The site on this BlaI/MecI/CopY family transcriptional regulator from Chitinophagaceae posed a problem of mixed chemistry. Its helices presented leucine, valine and phenylalanine side chains among acidic and basic ones, so a binder had to cover nonpolar surface while accommodating the charges around it.

Target sequence: MKKEKKSVPTDAELEILQILWQHKGATVREVYDLISQRKKCAYTSTLKIMQNMTAKGLVRRTITDQVHTYEAAVEEARVRNSQVKELIDRFFRGSYSQLALHALGQSSKEEDLDELLDLVKKLKKDKK

Starting minibinder, 63 residues: MNLSPERKREILAENRAREAELIKMIAELEKMPMKTELVEFLLRIYKRRLKVARETIESVLNS

Backbone model:
């Protein structure tokens, strides 16, 4: 079996995942209805994205009484941590030291430093 | 004595550069679809620093 690397969800895929985590599963119609309340989108686009997410392993489909329900197949916490890593990679060259220097360099309160250290510790722990 | 015109220009240039960088960072963070605890922390810190940079610019312009 060829194990492919995990793909990073696109912004559209993240939006769908957040709906699926909050609603503990949903049909394509339900996801589309929620997204279309906030922005213009097509039902067929939502359907295609969710089918692709199934193929990528981001969601799984279950059929009960001819109703197709999708659930997130990835953990919310792990996706949240990957988004933090992407931010650090993109804007701080993958360096937690650059993040700390940029955020706290000129106006450091002790409680801000403590809070950042706690957040970084959580990120390192989840990387295992 | 008051700040020299040369020193005022230096402080303004430094703080306008800082302001521009902070505005860009805040915009990027606000576009992220997931507001993690780190994103919310950075937004709070950068918005505070932006306020200080703008106050410094205003203070120098009024001096």
């Amino acid at each position: 079996m060829k194990k492919e690397k995990k793909s990073v969800p696109t912004d559209a895929e993240l939006e769908i995942l957040q709906i699926l985590w909050q609603h503990k599963g949903a049909t394509v119609r339900e996801v589309y209805d929620l997204i279309s309340q906030r922005k213009k989108c097509a039902y067929t686009s939502t359907l295609k994205i969710m089918q692709n997410m199934t193929a990528k392993g981001l969601v799984r489909r279950t059929i009960t009484d001819q109703v197709h329900t999708y659930e997130a197949a990835v953990e919310e916490a792990r996706v949240r941590n990957s988004q933090v890593k992407e931010l650090i990679d993109r804007f701080f060259r993958g360096s937690y030291s650059q993040l700390a220097l940029h955020a706290l360099g000129q106006s450091s309160k002790e409680e801000d430093l403590d809070e950042l250290l706690d957040l970084v510790k959580k990120l390192k722990k989840d990387k295992k | 004595m008051n700040l020299s015109p040369e020193r005022k220009r230096e402080i303004l240039a430094e703080n306008r550069a800082r302001e521009a960088e902070l505005i860009k960072m805040i915009a990027e963070l606000e576009k992220m679809p997931m507001k993690t605890e780190l994103v919310e922390f950075l937004l709070r810190i950068y918005k505070r620093r932006l306020k200080v940079a703008r106050e410094t610019i205003e203070s120098v312009l009024n001096s």

All structures and outcomes described here were computed, and none was checked by experiment. The binder met the target through two helices and their connecting loop. Each variant was compared with the parent sequence, meaning the best design up to that point.

## Variant 1: position 38

The substitution was L to F at position 38, in the binder's second helix, where leucine lay against target V84 and L99. The variant was a poorer predicted binder. It could not be placed reliably on the target, perhaps because the rigid ring did not fit the space leucine had filled.

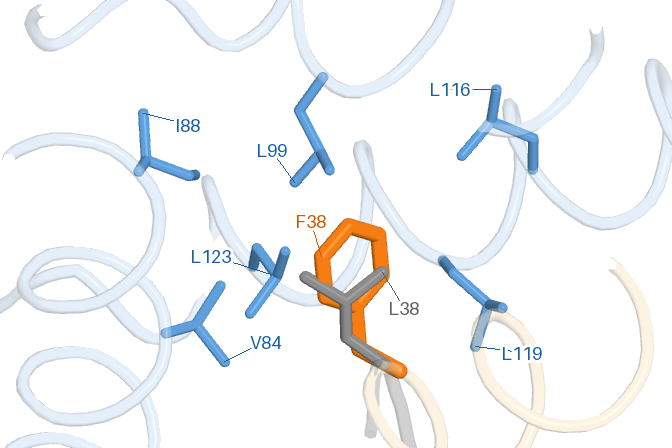
L to F at position 38 near target V84, I88 and L99, with the old side chain gray, the new one orange and target residues blue. In every panel, a dashed line is a polar contact in that particular model; a bond that most other predictions lack is treated as absent in the text.

## Variant 2: position 38

L to Y at position 38 replaced the same contact with target V84 and L99. Binding was predicted to be weaker, and no dependable arrangement emerged. Tyrosine probably combined awkward bulk with a hydroxyl that was costly to bury.

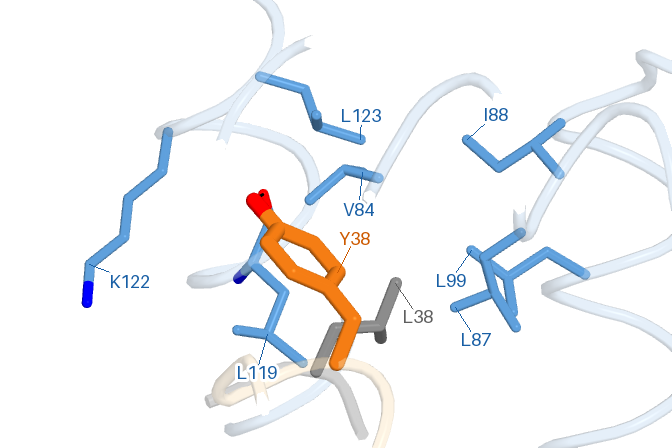
L to Y at position 38, with target V84, L87, L99 and L119.

## Variant 3: position 46

Binder Y46, in the second helix, hydrogen-bonded to target H102 and rested on H102 and A103. Changing Y to V at position 46 was predicted to diminish binding. The complex became uncertain, plausibly because valine offered neither the reach nor the hydroxyl of tyrosine.

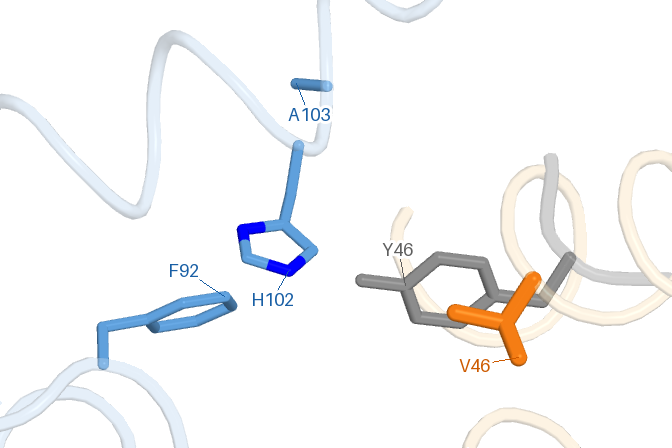
Y to V at position 46, with target F92, H102 and A103.

## Variant 4: position 48

R to L at position 48 removed a second-helix arginine that formed a salt bridge with target D112 and lay against the similarly charged K109. This was a poorer predicted binder. Leucine kept no consistent target contact, and binder M25 lost touch with target F92. A nonpolar group may have been ill suited to this charged edge.

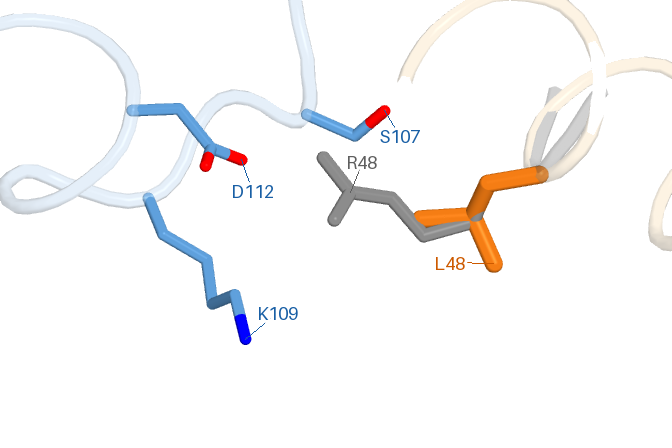
R to L at position 48, with target S107, K109 and D112.

## Variant 5: positions 29 and 34

This variant combined L to W at position 29 with M to K at position 34. Binder L29, in the first helix, touched target L87, while M34, in the loop, touched target Q18, W21, V79 and R80. Predicted binding was essentially unchanged, and the parent sequence stayed.

W29 covered target V84 and L87, and K34 lay along R80 and formed a salt bridge with E76. Binder M32 and L38 gained contacts, while P33 and T36 lost some. Gains and losses may have cancelled, but the two substitutions could not be judged separately.

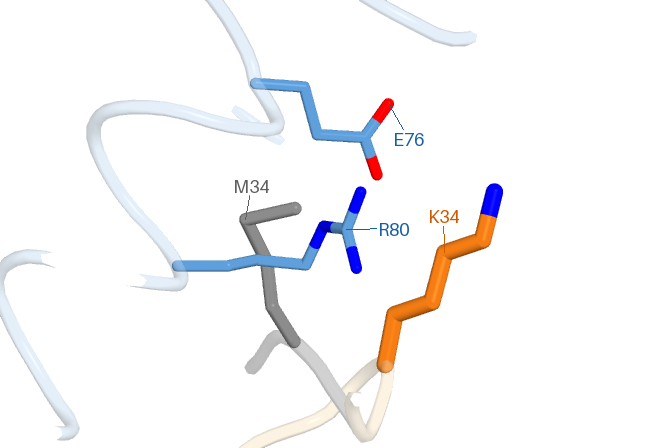
M to K at position 34, with target E76 and R80 and the old binder overlaid on the new pose.

## Variant 6: position 38

With L to R at position 38, arginine replaced the leucine that contacted target V84 and L99. The variant was predicted to bind far more weakly. No convincing complex was found, and burying a charge among hydrocarbon side chains was the likely cost.

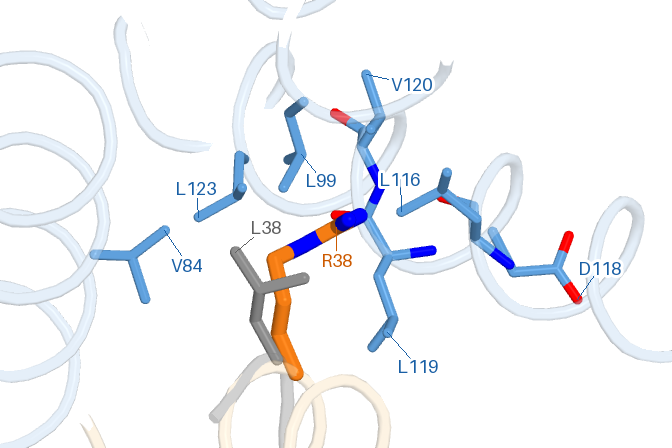
L to R at position 38, overlaid on the parent's pose, with target V84, L99, L116 and L119.

## Variant 7: position 34

M to E at position 34 altered the loop residue lying against target Q18, W21, V79 and R80. It was predicted to diminish binding greatly, and the binder's placement became unreliable. A carboxylate may have been unfavorable against this partly nonpolar surface, especially near target E76, with which lysine had paired.

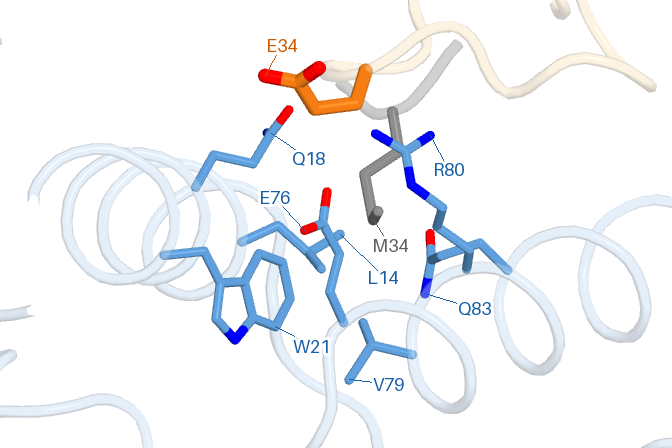
M to E at position 34, overlaid on the parent's pose, with target Q18, W21, E76, V79 and R80.

## Variant 8: position 38

L to N at position 38 put a small amide in place of the leucine touching target V84 and L99. A poorer predicted binder resulted, with no well-defined docking. Taken with the aromatic and charged replacements, this suggested that the pocket needed both leucine's shape and its nonpolar character.

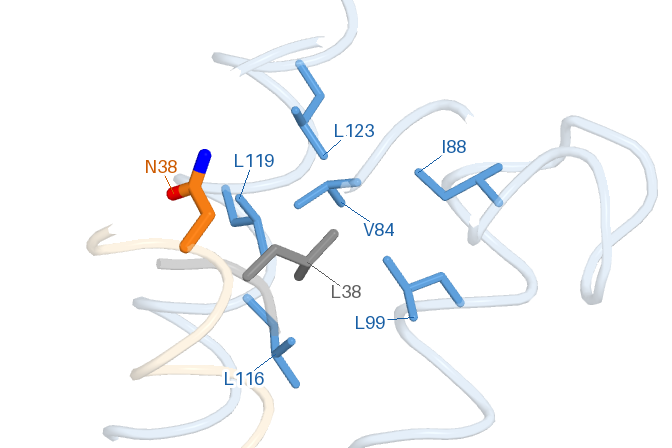
L to N at position 38, with target V84, I88 and L99.

## Variant 9: positions 39 and 45

V to L at position 39 came with I to N at position 45, both in the second helix. Binder V39 only grazed target L87, and I45 leaned on target D112. The pair was predicted to weaken binding and left the complex unresolved. Crowding at 39 or lost nonpolar surface at 45 could have been responsible.

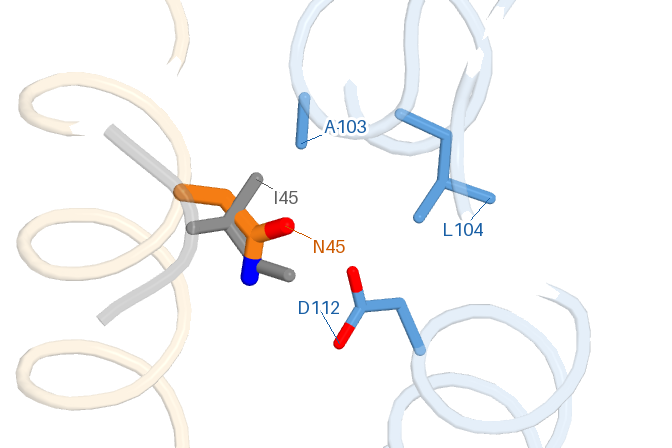
I to N at position 45, with target A103, L104 and D112.

## Variant 10: positions 29 and 41

The substitutions were L to H at position 29 and F to M at position 41. Binder L29 touched target L87, and F41, in the second helix, spread across target D112, E115, L116 and L119. The variant was predicted to bind more weakly and had no trustworthy placement. Either histidine's polarity or the loss of the broad phenyl ring might have explained this.

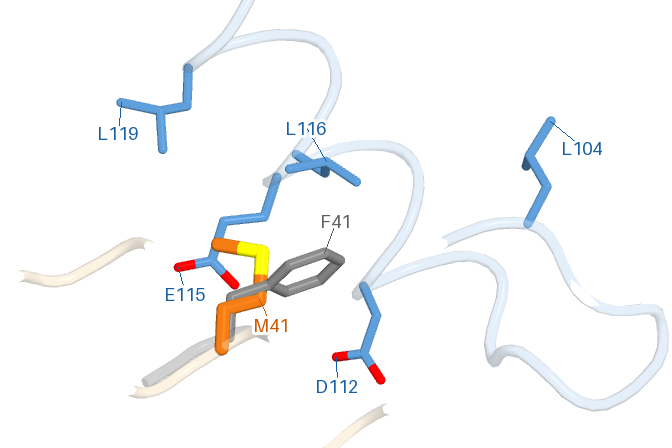
F to M at position 41, with target D112, E115, L116 and L119.

## Variant 11: position 33

P to V at position 33 changed a loop proline that touched target D11 and L14 and hydrogen-bonded through its backbone to Q18. This was a better predicted binder and became the parent sequence. Valine kept those interactions and also reached target E15, although binder M34 lost contact with target W21. The branched side chain, or a less constrained backbone, may have seated the loop better.

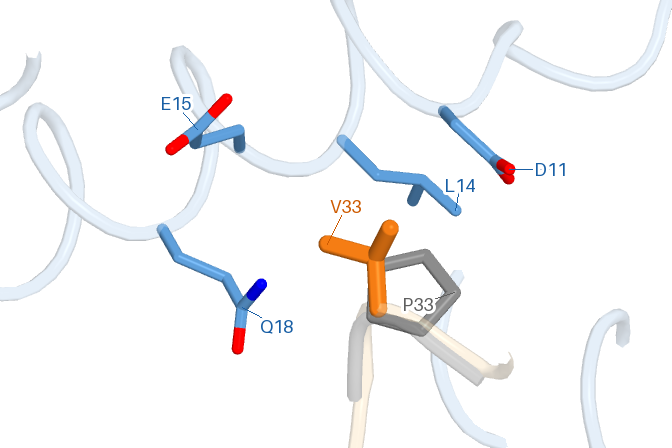
P to V at position 33, with target D11, L14, E15 and Q18.

## Variant 12: position 39

V to A at position 39 shortened a side chain that made only marginal contact with target L87. The substitution was predicted to diminish binding. Alanine also just brushed L87, and binder Y46 lost contact with target A103. The local contacts did not explain the result, though valine may have supported the binder's own packing.

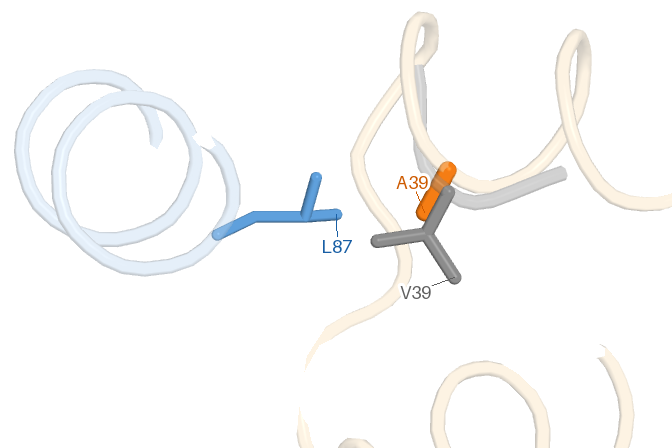
V to A at position 39, with target L87.

## Variant 13: position 48

R to E at position 48 reversed the charge of a residue paired with target D112 and close to target K109. Predicted binding stayed about level, and arginine was retained. Glutamate lost the salt bridge and sat near the like charge of D112, but the repulsion from K109 was gone. Since leucine had fared worse, polarity seemed to matter more here than the sign of the charge.

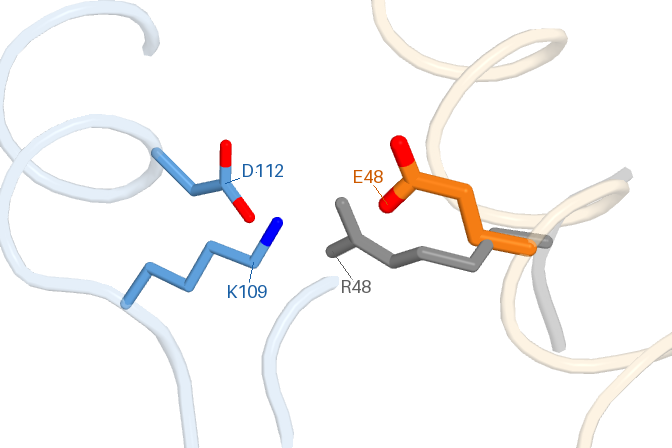
R to E at position 48, with target K109 and D112.

## Variant 14: position 28

Binder E28, in the first helix, formed a salt bridge with target R90 and lay against F91. With E to S at position 28, the binder was predicted to bind more weakly. Serine still touched F91 but lost the bridge, a likely contributor. Farther away, binder E21 lost its hydrogen bond to target H102, and Y46 its contact with target A103.

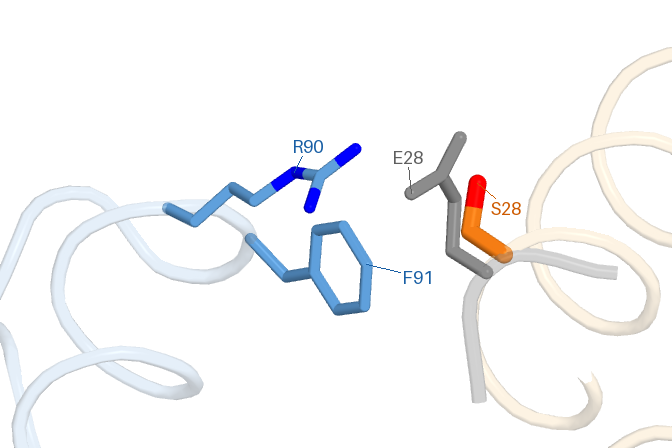
E to S at position 28, with target R90 and F91.

## Variant 15: position 36

T to A at position 36 trimmed a loop residue resting on target R80 and V84. It made little difference to predicted binding and was not carried forward. Alanine touched only R80. Binder M34 regained target W21, while V33 lost target E15 and L38 lost target V84 and L99. The contacts did not explain why these losses were tolerated.

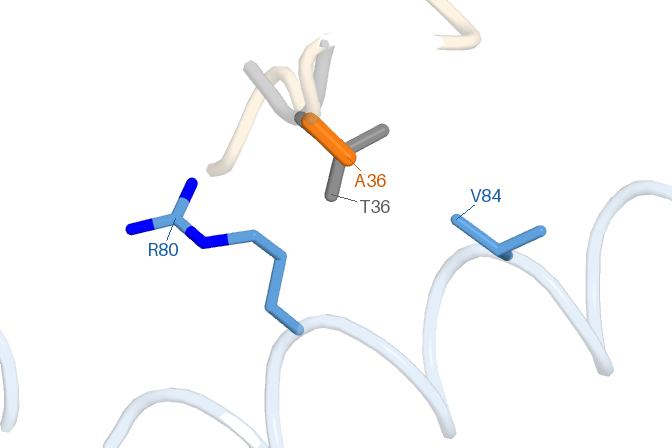
T to A at position 36, with target R80 and V84.

## Variant 16: position 34

M to L at position 34 replaced a methionine that, in this parent sequence, touched target Q18, V79 and R80. The variant was a poorer predicted binder. Leucine reached target L14, Q18, W21 and R80 but not V79. Nonpolar character alone seemed insufficient, and a long, unbranched chain, shared by methionine and lysine, may have fitted better.

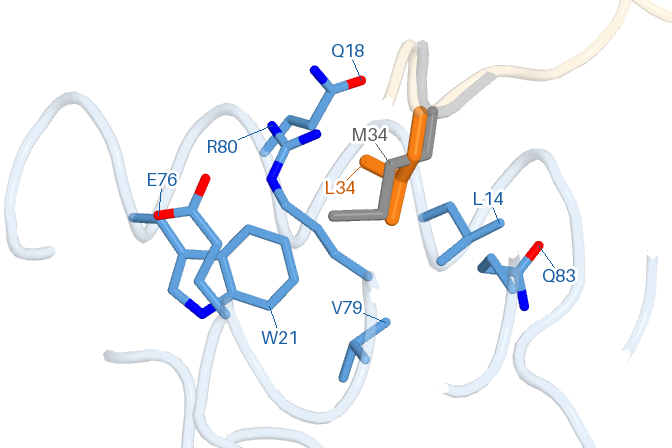
M to L at position 34, with target L14, Q18, W21, V79 and R80.

## Variant 17: position 32

M to R at position 32 changed a loop residue whose only partner was target L87. The substitution was predicted to boost binding and joined V33 in the parent sequence.

Arginine still lay on L87, while adding a salt bridge with target E86 and hydrogen bonds to the side chain and backbone of Q83. Binder L38 also gained contact with L87. Arginine's hydrocarbon stem apparently preserved the packing while its tip found polar partners, outweighing the nearby positive charge of target R90.

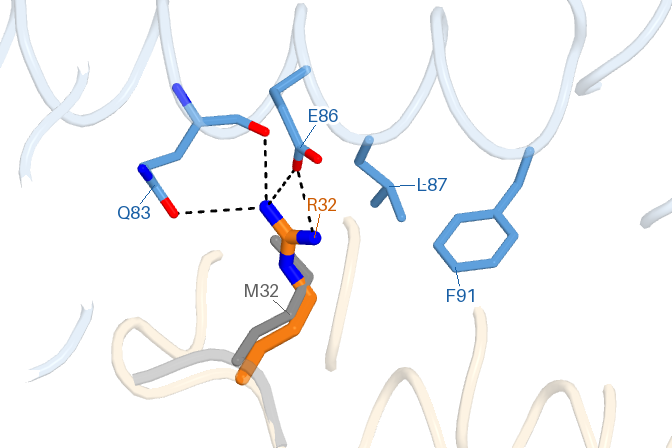
M to R at position 32, with target Q83, E86 and L87.

## Variant 18: positions 32 and 37

R to F at position 32 was combined with E to Y at position 37. Binder R32 engaged target Q83, E86 and L87, near R90, while E37, in the second helix, touched target L119 and formed a salt bridge with K122. Weaker binding was predicted.

F32 touched only L87, and Y37 only K122. Binder L29, L38 and V39 gained nonpolar contacts, but these apparently did not repay the lost salt bridges and hydrogen bonds. Neither substitution could be blamed alone.

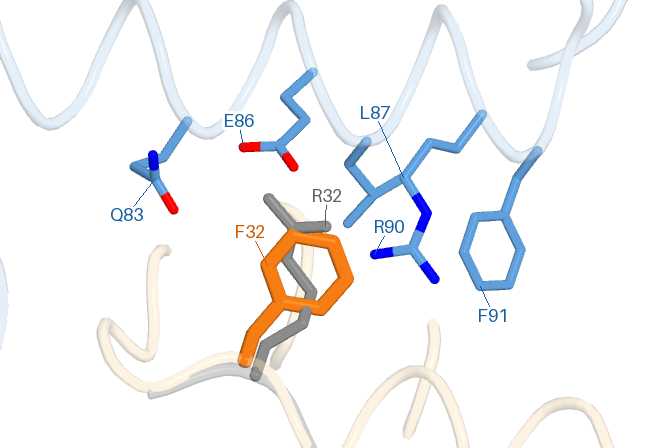
R to F at position 32, with target Q83, E86, L87 and R90.

## Variant 19: positions 21 and 29

E to D at position 21 accompanied L to M at position 29, both in the first helix. Binder E21 by now made only slight contact with target H102, and L29 touched target L87. The variant was predicted to bind more tightly, and both substitutions were kept.

D21 hydrogen-bonded to H102, and M29 spanned target L87 and F91. The shorter acid may have been better placed and the flexible methionine better able to reach the ring, but their contributions were not separated.

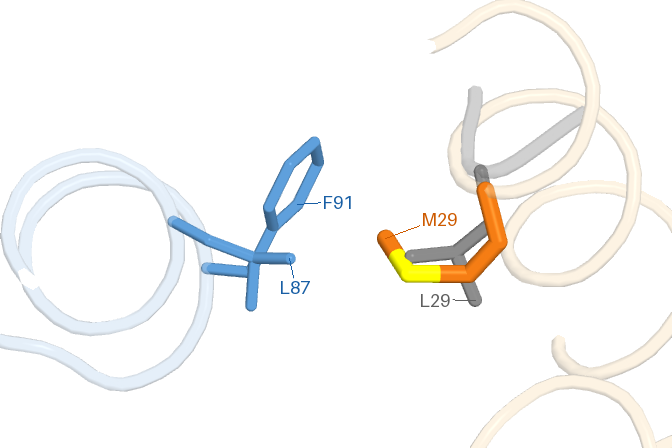
L to M at position 29, with target L87 and F91.

## What the predictions favored

The best design overall was variant 19, carrying D21, M29, R32 and V33. It was a far better predicted binder than the starting design, with a confidently modelled interface.

Final sequence: MNLSPERKREILAENRAREADLIKMIAEMEKRVMKTELVEFLLRIYKRRLKVARETIESVLNS

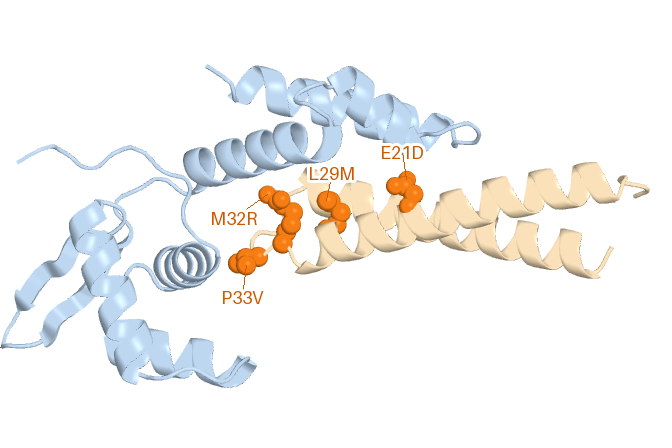
The final complex, with the target pale blue, the binder pale orange and side chains that differ from the start shown as orange spheres.

The predictions favored a well-fitted nonpolar center. Binder L38, finally against target I88 and L99, was preferred to every replacement tried. Around it, binder M25, M29 and L42 covered target L87, F91, F92 and L99, while F41 lay across L116 and L119, although none of these four was tested alone. In the loop, valine at 33 suited the surface around target L14, and methionine at 34 suited that near R80.

At the rim, the predictions favored side chains that both packed and made polar bonds, notably binder R32 at target Q83, E86 and L87, and Y46 at H102 and A103. Binder D21 and R49 also hydrogen-bonded to H102, while E37 paired with target K122 and R44 with D112 and E115. Glutamate was preferred to serine at 28, although its salt bridge was absent from the final model. Position 48 accepted either charge, and 36 tolerated alanine.

The changes to avoid, by these predictions, were aromatic or polar residues at 38, leucine at 34 or 48, and smaller side chains at 28, 39 or 46. The largest predicted losses came from arginine at 38 and glutamate at 34.